Researcher: The target is an Imm8 family immunity protein from Rhizobium, and the binder is a 122-residue nanobody.

Target sequence: MKAKVTKIRPLNFSFDGYTPENVSHFYFPAEALIGPEDNDGAEIFSFEVSSPSWFAENQLDRPRFARHWIFMDCYDEIALKALIVETVETVESIEGECWEDIATKLSRFMFWEFEDYQPYNP

Starting design: QVQLQESGGGLVQAGGSLRLSCAASGNLDNLLIMGWYRQAPGKERELVAGIFRRGTELYADSVKGRFTISRDNAKNTVYLQMNSLKPEDTAVYYCAVRLVINPTRSRYIDYWGQGTQVTVSS

Co-folded model of the target and the binder:
């Protein structure tokens, strides 16, 4: 099974014409819509994007994990999108797996909206 | 080195269509993405559409559903089909290629076309 990225978007604005006020000091939450190649459905994988300088100033008042976080020294929209696309393409190279297997692997990098979801016990 | 030759711009009525063409020559062995940017007067240059080396397509929010990017690998040519054009699409459209110089250090080199004017009248 192959996975497909259908959209990468920030949560509260559009990449169209966007440049951070300071390309070396920035932060925004974002998401990628990723699903099976043969299907119009997509599931949400969310993450944070920031410069290391922003993270140090705003997050490192104590030790913490940087879970589901993408760091960039200098903002580059294409480099950001390339990381997501290349990550998805690497996971899809494993034959015989179903969508949940692929989504679980993607959850190593981004927060999968159904991570640890348990259906009703019928 | 890479050279880019754009064609297909012009004047069109709102609701009309245009097809842009960009032929690339030179060594594309390390290609990351080919595509189009646009710049309207007084605005920042923005990504319109791109196609990654392995065929994944990404679009600006403002053009998704109206524009389609495609690539002819035999000719190293990328096309942008622009349908349902709006006056807001008026801009100089630049073909661009990004090559990877060093993937470990995220080092890239960009090549740009000279631009082609697209004007959409109401």
């Amino acid at each position: 099974m192959k996975a497909k990225v259908t959209k990468i978007r920030p949560l509260n604005f559009s990449f169209d014409g966007y440049t951070p006020e300071n390309v070396s000091h920035f932060y925004f939450p974002a998401e990628a819509l990723i699903g099976p190649e043969d299907n119009d459905g997509a599931e949400i994988f969310s993450f944070e994007v920031s410069s290391p300088s922003w993270f140090a100033e705003n997050q490192l008042d104590r030790p913490r994990f940087a879970r589901h976080w993408i760091f960039m020294d200098c903002y580059d929209e294409i480099a950001l999108k390339a990381l997501i696309v290349e990550t998805v393409e690497t996971v899809e190279s494993i034959e015989g797996e179903c969508w949940e297997d692929i989504a679980t692997k993607l959850s190593r990098f981004m927060f999968w909206e159904f991570e640890d979801y348990q259906p009703y016990n019928p | 080195q890479v050279q880019l030759q754009e064609s297909g711009g012009g004047l069109v009525q709102a609701g009309g269509s245009l097809r842009l063409s960009c032929a690339a020559s030179g060594n594309l062995d390390n290609l990351l993405i080919m595509g189009w940017y646009r710049q309207a007067p007084g605005k920042e240059r923005e990504l319109v559409a791109g196609i990654f080396r392995r065929g994944t397509e990404l679009y600006a929010d403002s053009v998704k559903g109206r524009f389609t990017i495609s690539r002819d690998n035999a000719k190293n040519t990328v096309y942008l089909q622009m349908n349902s054009l709006k006056p807001e699409d008026t801009a100089v459209y630049y073909c661009a290629v990004r090559l990877v110089i060093n993937p470990t250090r995220s080092r890239y080199i960009d090549y740009w076309g000279q631009g082609t004017q697209v004007t959409v009248s109401s």

How does this design sit on the target?

Modeller: The prediction cannot place it with any certainty. All structures and outcomes here are computed, and none has been checked by experiment. Numbering runs sequentially along each chain and does not follow an antibody scheme.

Researcher: Each trial is compared with the best design so far, the incumbent. What does Y108L do in the binder's CDR3?

Modeller: It is predicted to impair binding. Leucine keeps a hydrophobic side chain but gives up the ring and hydroxyl of Tyr108. Neither version docks reliably, so no contact explains the loss.

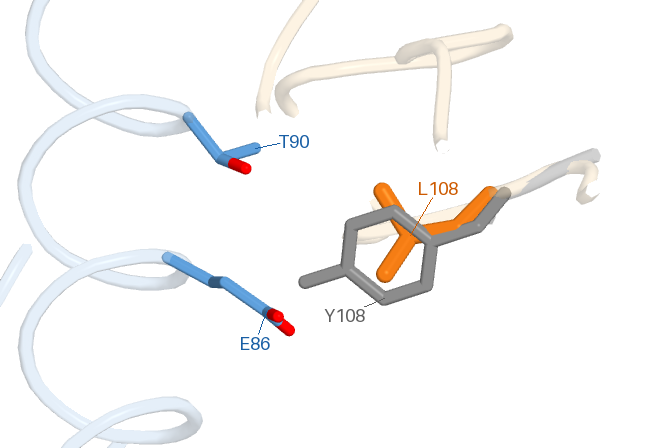
Y108L near target Glu86 and Thr90, with the old binder laid onto the new pose, the old side chain gray, the new one orange and target residues blue. The close-ups each come from a single predicted structure, whose polar contacts are dashed; the text goes by what most predictions agree on, which may be fewer bonds.

Researcher: And I109K, next door?

Modeller: That comes out behind in the prediction. A flexible, positively charged side chain replaces a branched hydrophobic one, and the binder's placement stays uncertain.

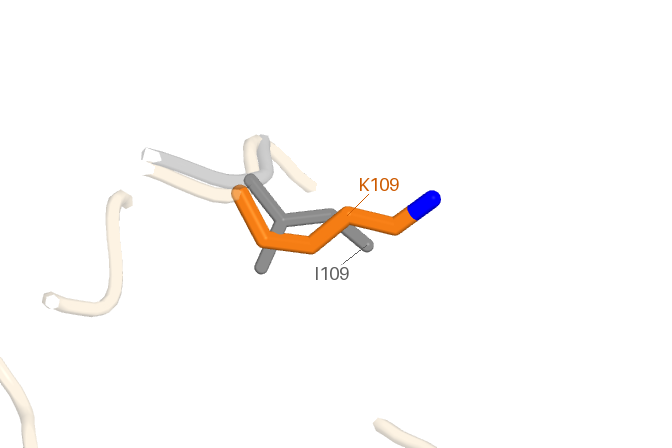
I109K, with no target residue close enough to draw.

Researcher: What about R54L+R98G+Y108L, spanning CDR2 and CDR3?

Modeller: The combination is expected to hurt. It removes two positive charges and an aromatic ring without settling the pose. Y108L already loses alone, so the effect of either arginine edit is unclear.

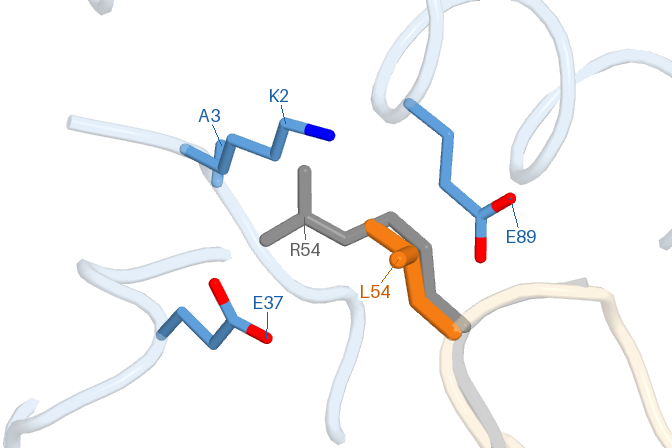
R54L near target Lys2, Ala3, Glu37 and Glu89, with the old binder laid onto the new pose.

Researcher: How does Y108F fare?

Modeller: It is expected to reduce affinity. Only the hydroxyl goes, which suggests that the ring alone cannot stand in for tyrosine, though there is no dependable pose to show why.

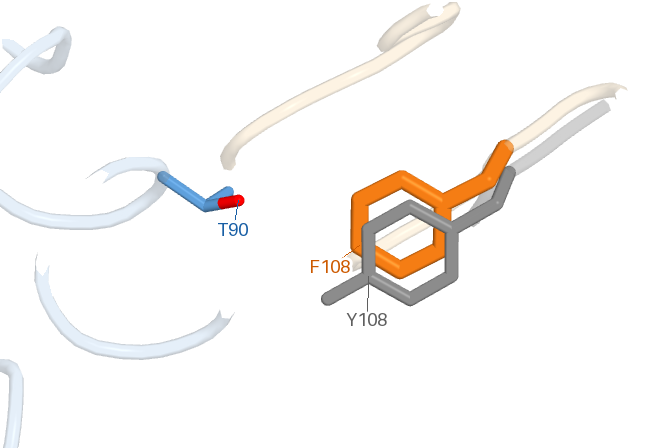
Y108F near target Thr90, with the old binder laid onto the new pose.

Researcher: What happens with I33M+F52Y, in CDR1 and CDR2?

Modeller: The pair is predicted to impair binding. One side chain becomes more flexible and the other gains a hydroxyl, but docking remains unresolved and neither edit can be singled out.

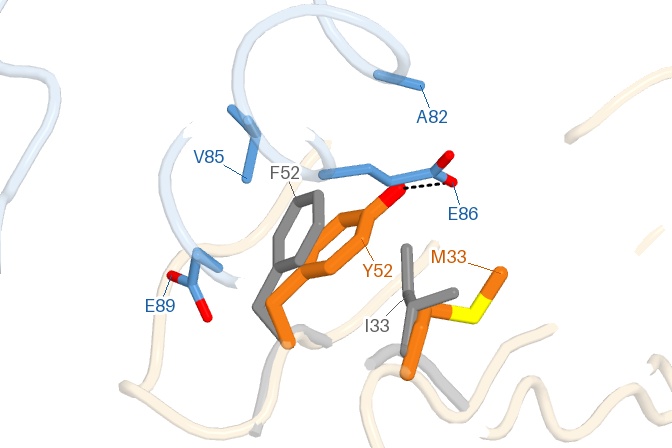
I33M+F52Y near target Ala82, Val85, Glu86 and Glu89, with the old binder laid onto the new pose.

Researcher: And L32I+F52Y+R98I, one edit in each CDR?

Modeller: This set comes out behind in the prediction, leaving the starting design as the incumbent. It shifts a branch point, adds a hydroxyl and removes a charge, with no trustworthy contacts to interpret.

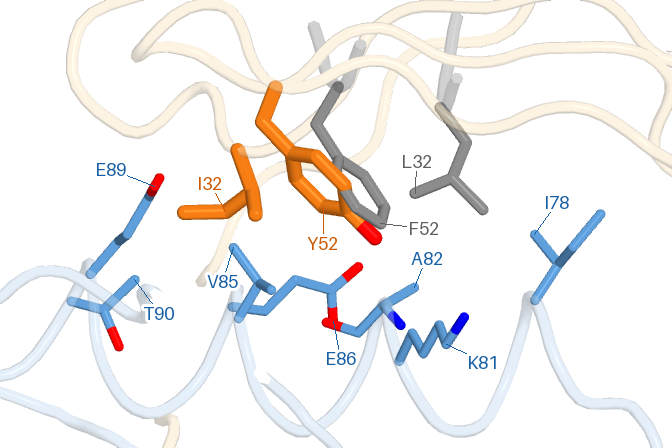
L32I+F52Y near target residues including Ile78, Lys81, Ala82 and Val85.

Researcher: What does P103S+R107D do in CDR3?

Modeller: The modelled interface improves, and both edits are carried forward. The nanobody now takes a defined pose, although neither Ser103 nor Asp107 holds a lasting contact with the target. Replacing proline frees the backbone, while arginine to aspartate reverses a charge. Either might let the loop adopt a more suitable shape.

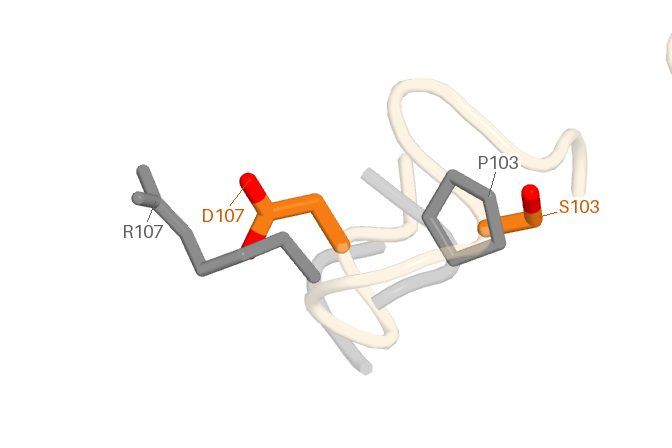
P103S+R107D, with no target residue near enough to show.

Researcher: What about L58V, in CDR2?

Modeller: It is expected to help, and it joins the incumbent. The binder's Leu58 rests against target Lys81, whereas the shorter valine only grazes it. Less bulk may let neighbouring residues settle, but the contact itself does not explain the gain.

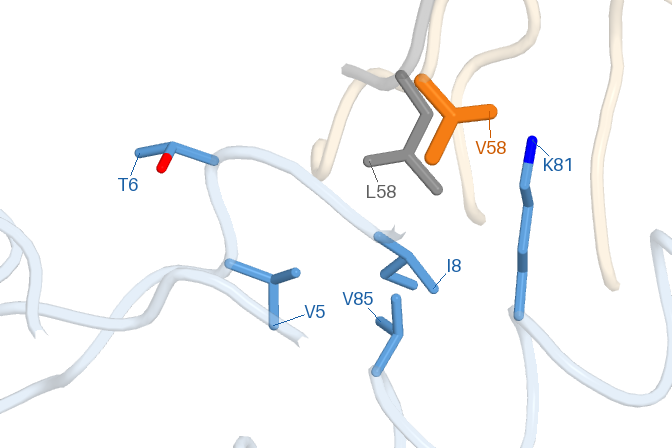
L58V with target Val5, Thr6, Ile8, Lys81 and Val85.

Researcher: How does L32A+F52S+T56P fare, across CDR1 and CDR2?

Modeller: The modelled interface deteriorates sharply. In the incumbent, binder Leu32 lies against target Ala82, binder Phe52 covers target Lys81, Ala82 and Val85, and binder Thr56 also meets that valine. The variant has no reliable placement. Alanine and serine probably strip hydrophobic cover from this target helix, and proline may distort CDR2, but their shares cannot be separated.

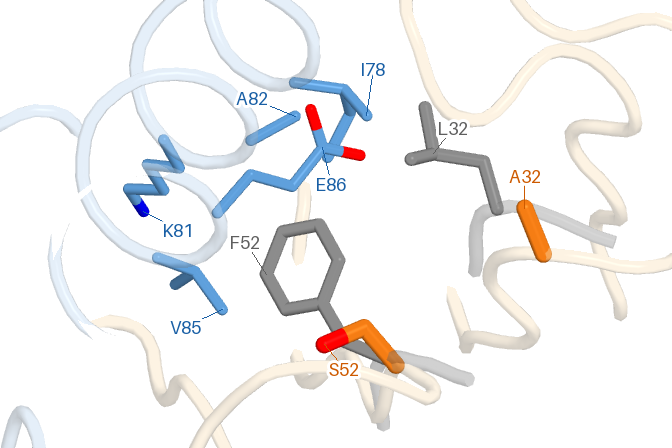
L32A+F52S laid onto the earlier design's pose, with target Ile78, Lys81, Ala82, Val85 and Glu86.

Researcher: And R98V, in CDR3?

Modeller: That is expected to reduce affinity greatly. The binder's Arg98 forms a salt bridge with target Asp76 and leans on target Ile78. With valine, the pose becomes uncertain. The likely reason is that valine has neither the reach nor the charge to pair with the aspartate.

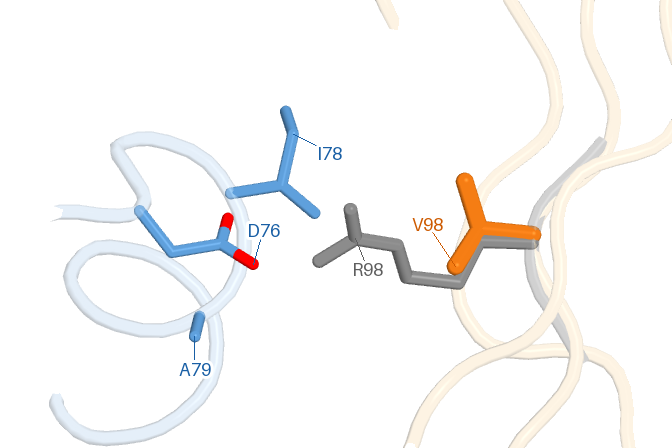
R98V laid onto the earlier design's pose, with target Asp76, Ile78 and Ala79.

Researcher: What does Y108F do on the current incumbent?

Modeller: It comes out far behind in the prediction. The binder's Tyr108 sits against target Ala79, and with phenylalanine the defined pose is lost. Since the ring survives, the hydroxyl appears to matter, although contact with an alanine does not reveal how.

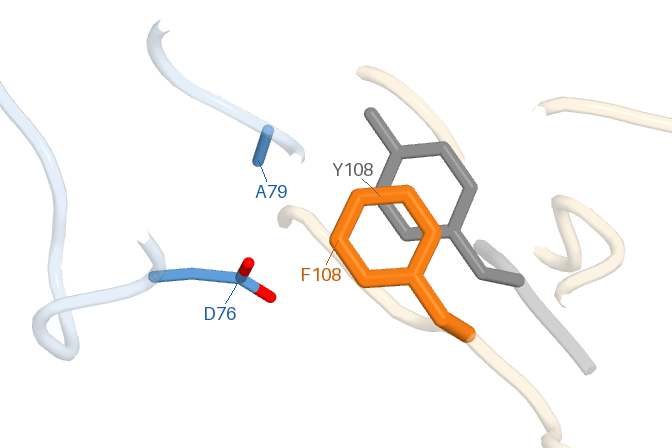
Y108F with target Asp76 and Ala79.

Researcher: And I109K in this background?

Modeller: It is again expected to hurt, so the binder keeps Ile109. Neither side chain consistently touches the target. Isoleucine might support the shape of CDR3, but the contacts offer no explanation.

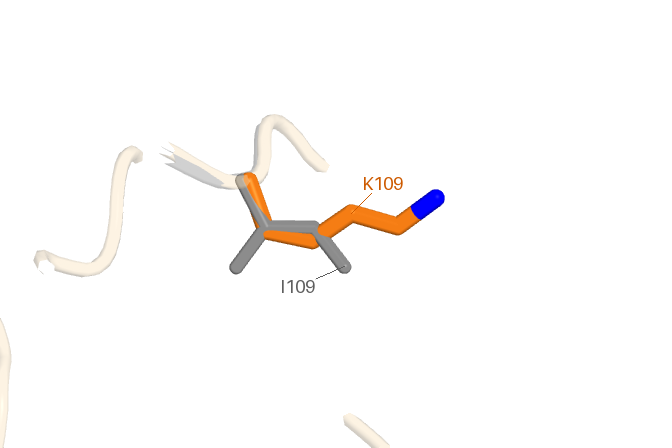
I109K, with no target residue within drawing range.

Researcher: What happens with V100L+N102G+R105Y, all in CDR3?

Modeller: Together they are predicted to improve binding, and all three are kept. Positions 100 and 102 have no persistent target contact before or after, and the old Arg105 has none either. The new Tyr105 lies across target Ala79, Ala82, Leu83 and Glu86, and hydrogen-bonds to that glutamate. Elsewhere, binder Arg53 gains a salt bridge with target Glu86, while binder Tyr108 loses its packing against target Ala79.

Tyrosine plausibly suits this patch because small alanines leave room for a flat ring, with a carboxylate nearby for the hydroxyl. Still, the gain belongs to the three edits together.

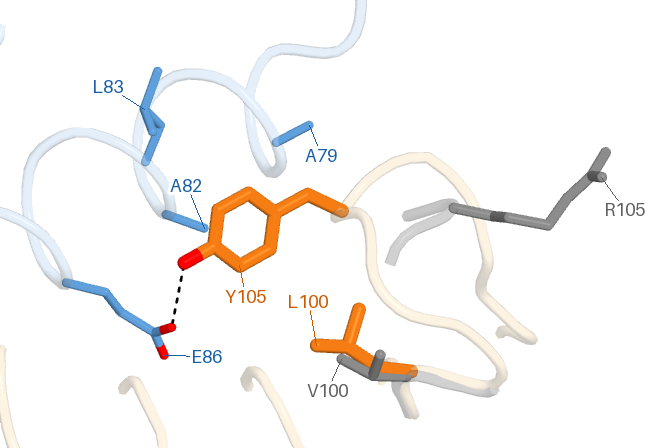
V100L+R105Y near target Ala79, Ala82, Leu83 and Glu86, with the old binder laid onto the new pose.

Researcher: What about T104S, in the same loop?

Modeller: It comes out ahead in the prediction and is retained. Serine keeps the hydroxyl and drops a methyl group. Neither residue steadily engages the target, so the benefit may be indirect, perhaps through easier bending beside the binder's Tyr105.

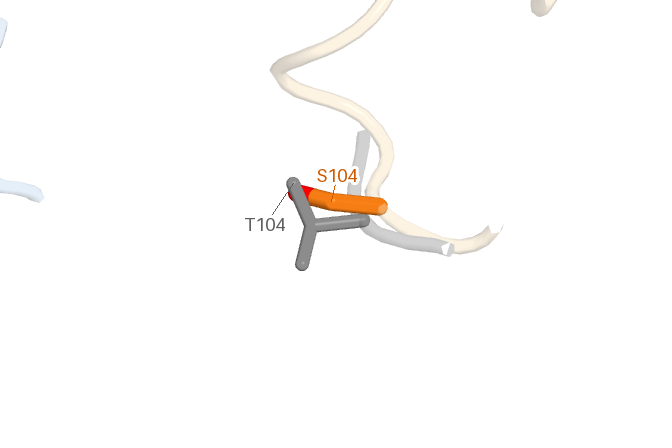
T104S, with no target residue close enough to appear.

Researcher: And R53G+R98A+Y105Q, across CDR2 and CDR3?

Modeller: This is predicted to impair binding severely. It removes the binder arginines that pair with target Glu86 and Asp76, along with the ring covering the helix, and the variant cannot be placed reliably. Glutamine can hydrogen-bond but lacks a broad aromatic face. The result agrees with R98V, though it does not isolate any one loss.

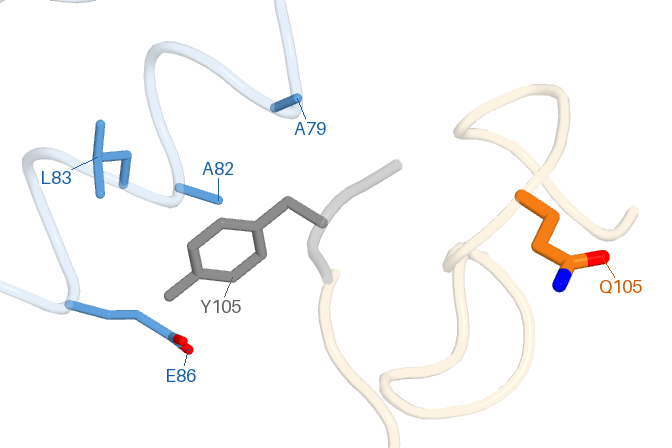
Y105Q laid onto the earlier design's pose, with target Ala79, Ala82, Leu83 and Glu86.

Researcher: Which design is best overall?

Modeller: The one carrying L58V+V100L+N102G+P103S+T104S+R105Y+R107D. It comes out far ahead of the start in the prediction, with a confidently modelled interface.

Final design: QVQLQESGGGLVQAGGSLRLSCAASGNLDNLLIMGWYRQAPGKERELVAGIFRRGTEVYADSVKGRFTISRDNAKNTVYLQMNSLKPEDTAVYYCAVRLLIGSSYSDYIDYWGQGTQVTVSS

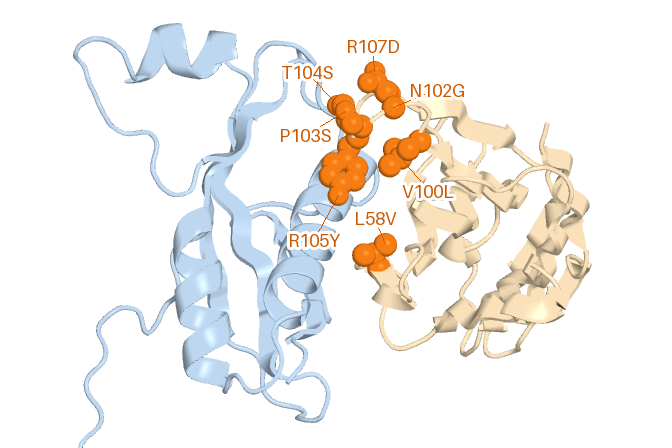
The whole final complex, with the target pale blue, the binder pale orange and side chains that differ from the start as orange spheres.

Researcher: What does this target want from a binder?

Modeller: The predictions favor hydrophobic cover along the target helix from Glu77 to Glu89. The binder supplies it through Leu32, Ile33, Leu47 and Thr56, and the aromatic rings of Phe52 and Tyr105.

They also favor long, positive side chains facing the surrounding acids: binder Arg98, Arg53 and Arg54 pair with target Asp76, Glu86 and Glu89, respectively. In the final model, binder Tyr108 also hydrogen-bonds to target Asp76, which may explain why phenylalanine and leucine fare worse there.

The binder's framework adds polar contacts that no trial tests. Its Glu46, Ser62 and Lys64 hydrogen-bond to target Gly17, Asp16 and Thr6, respectively. Its Asp61 pairs with target Lys7, though it also sits near the like charge of target Asp16.

Avoid stripping the binder's hydrophobic cover, trading Arg98 for a short neutral residue, removing the Tyr108 hydroxyl or putting lysine at 109. Beyond the main contacts, the predictions favor valine at 58, serine at 104, and Ser103 together with Asp107, so residues that scarcely meet the target deserve attention too.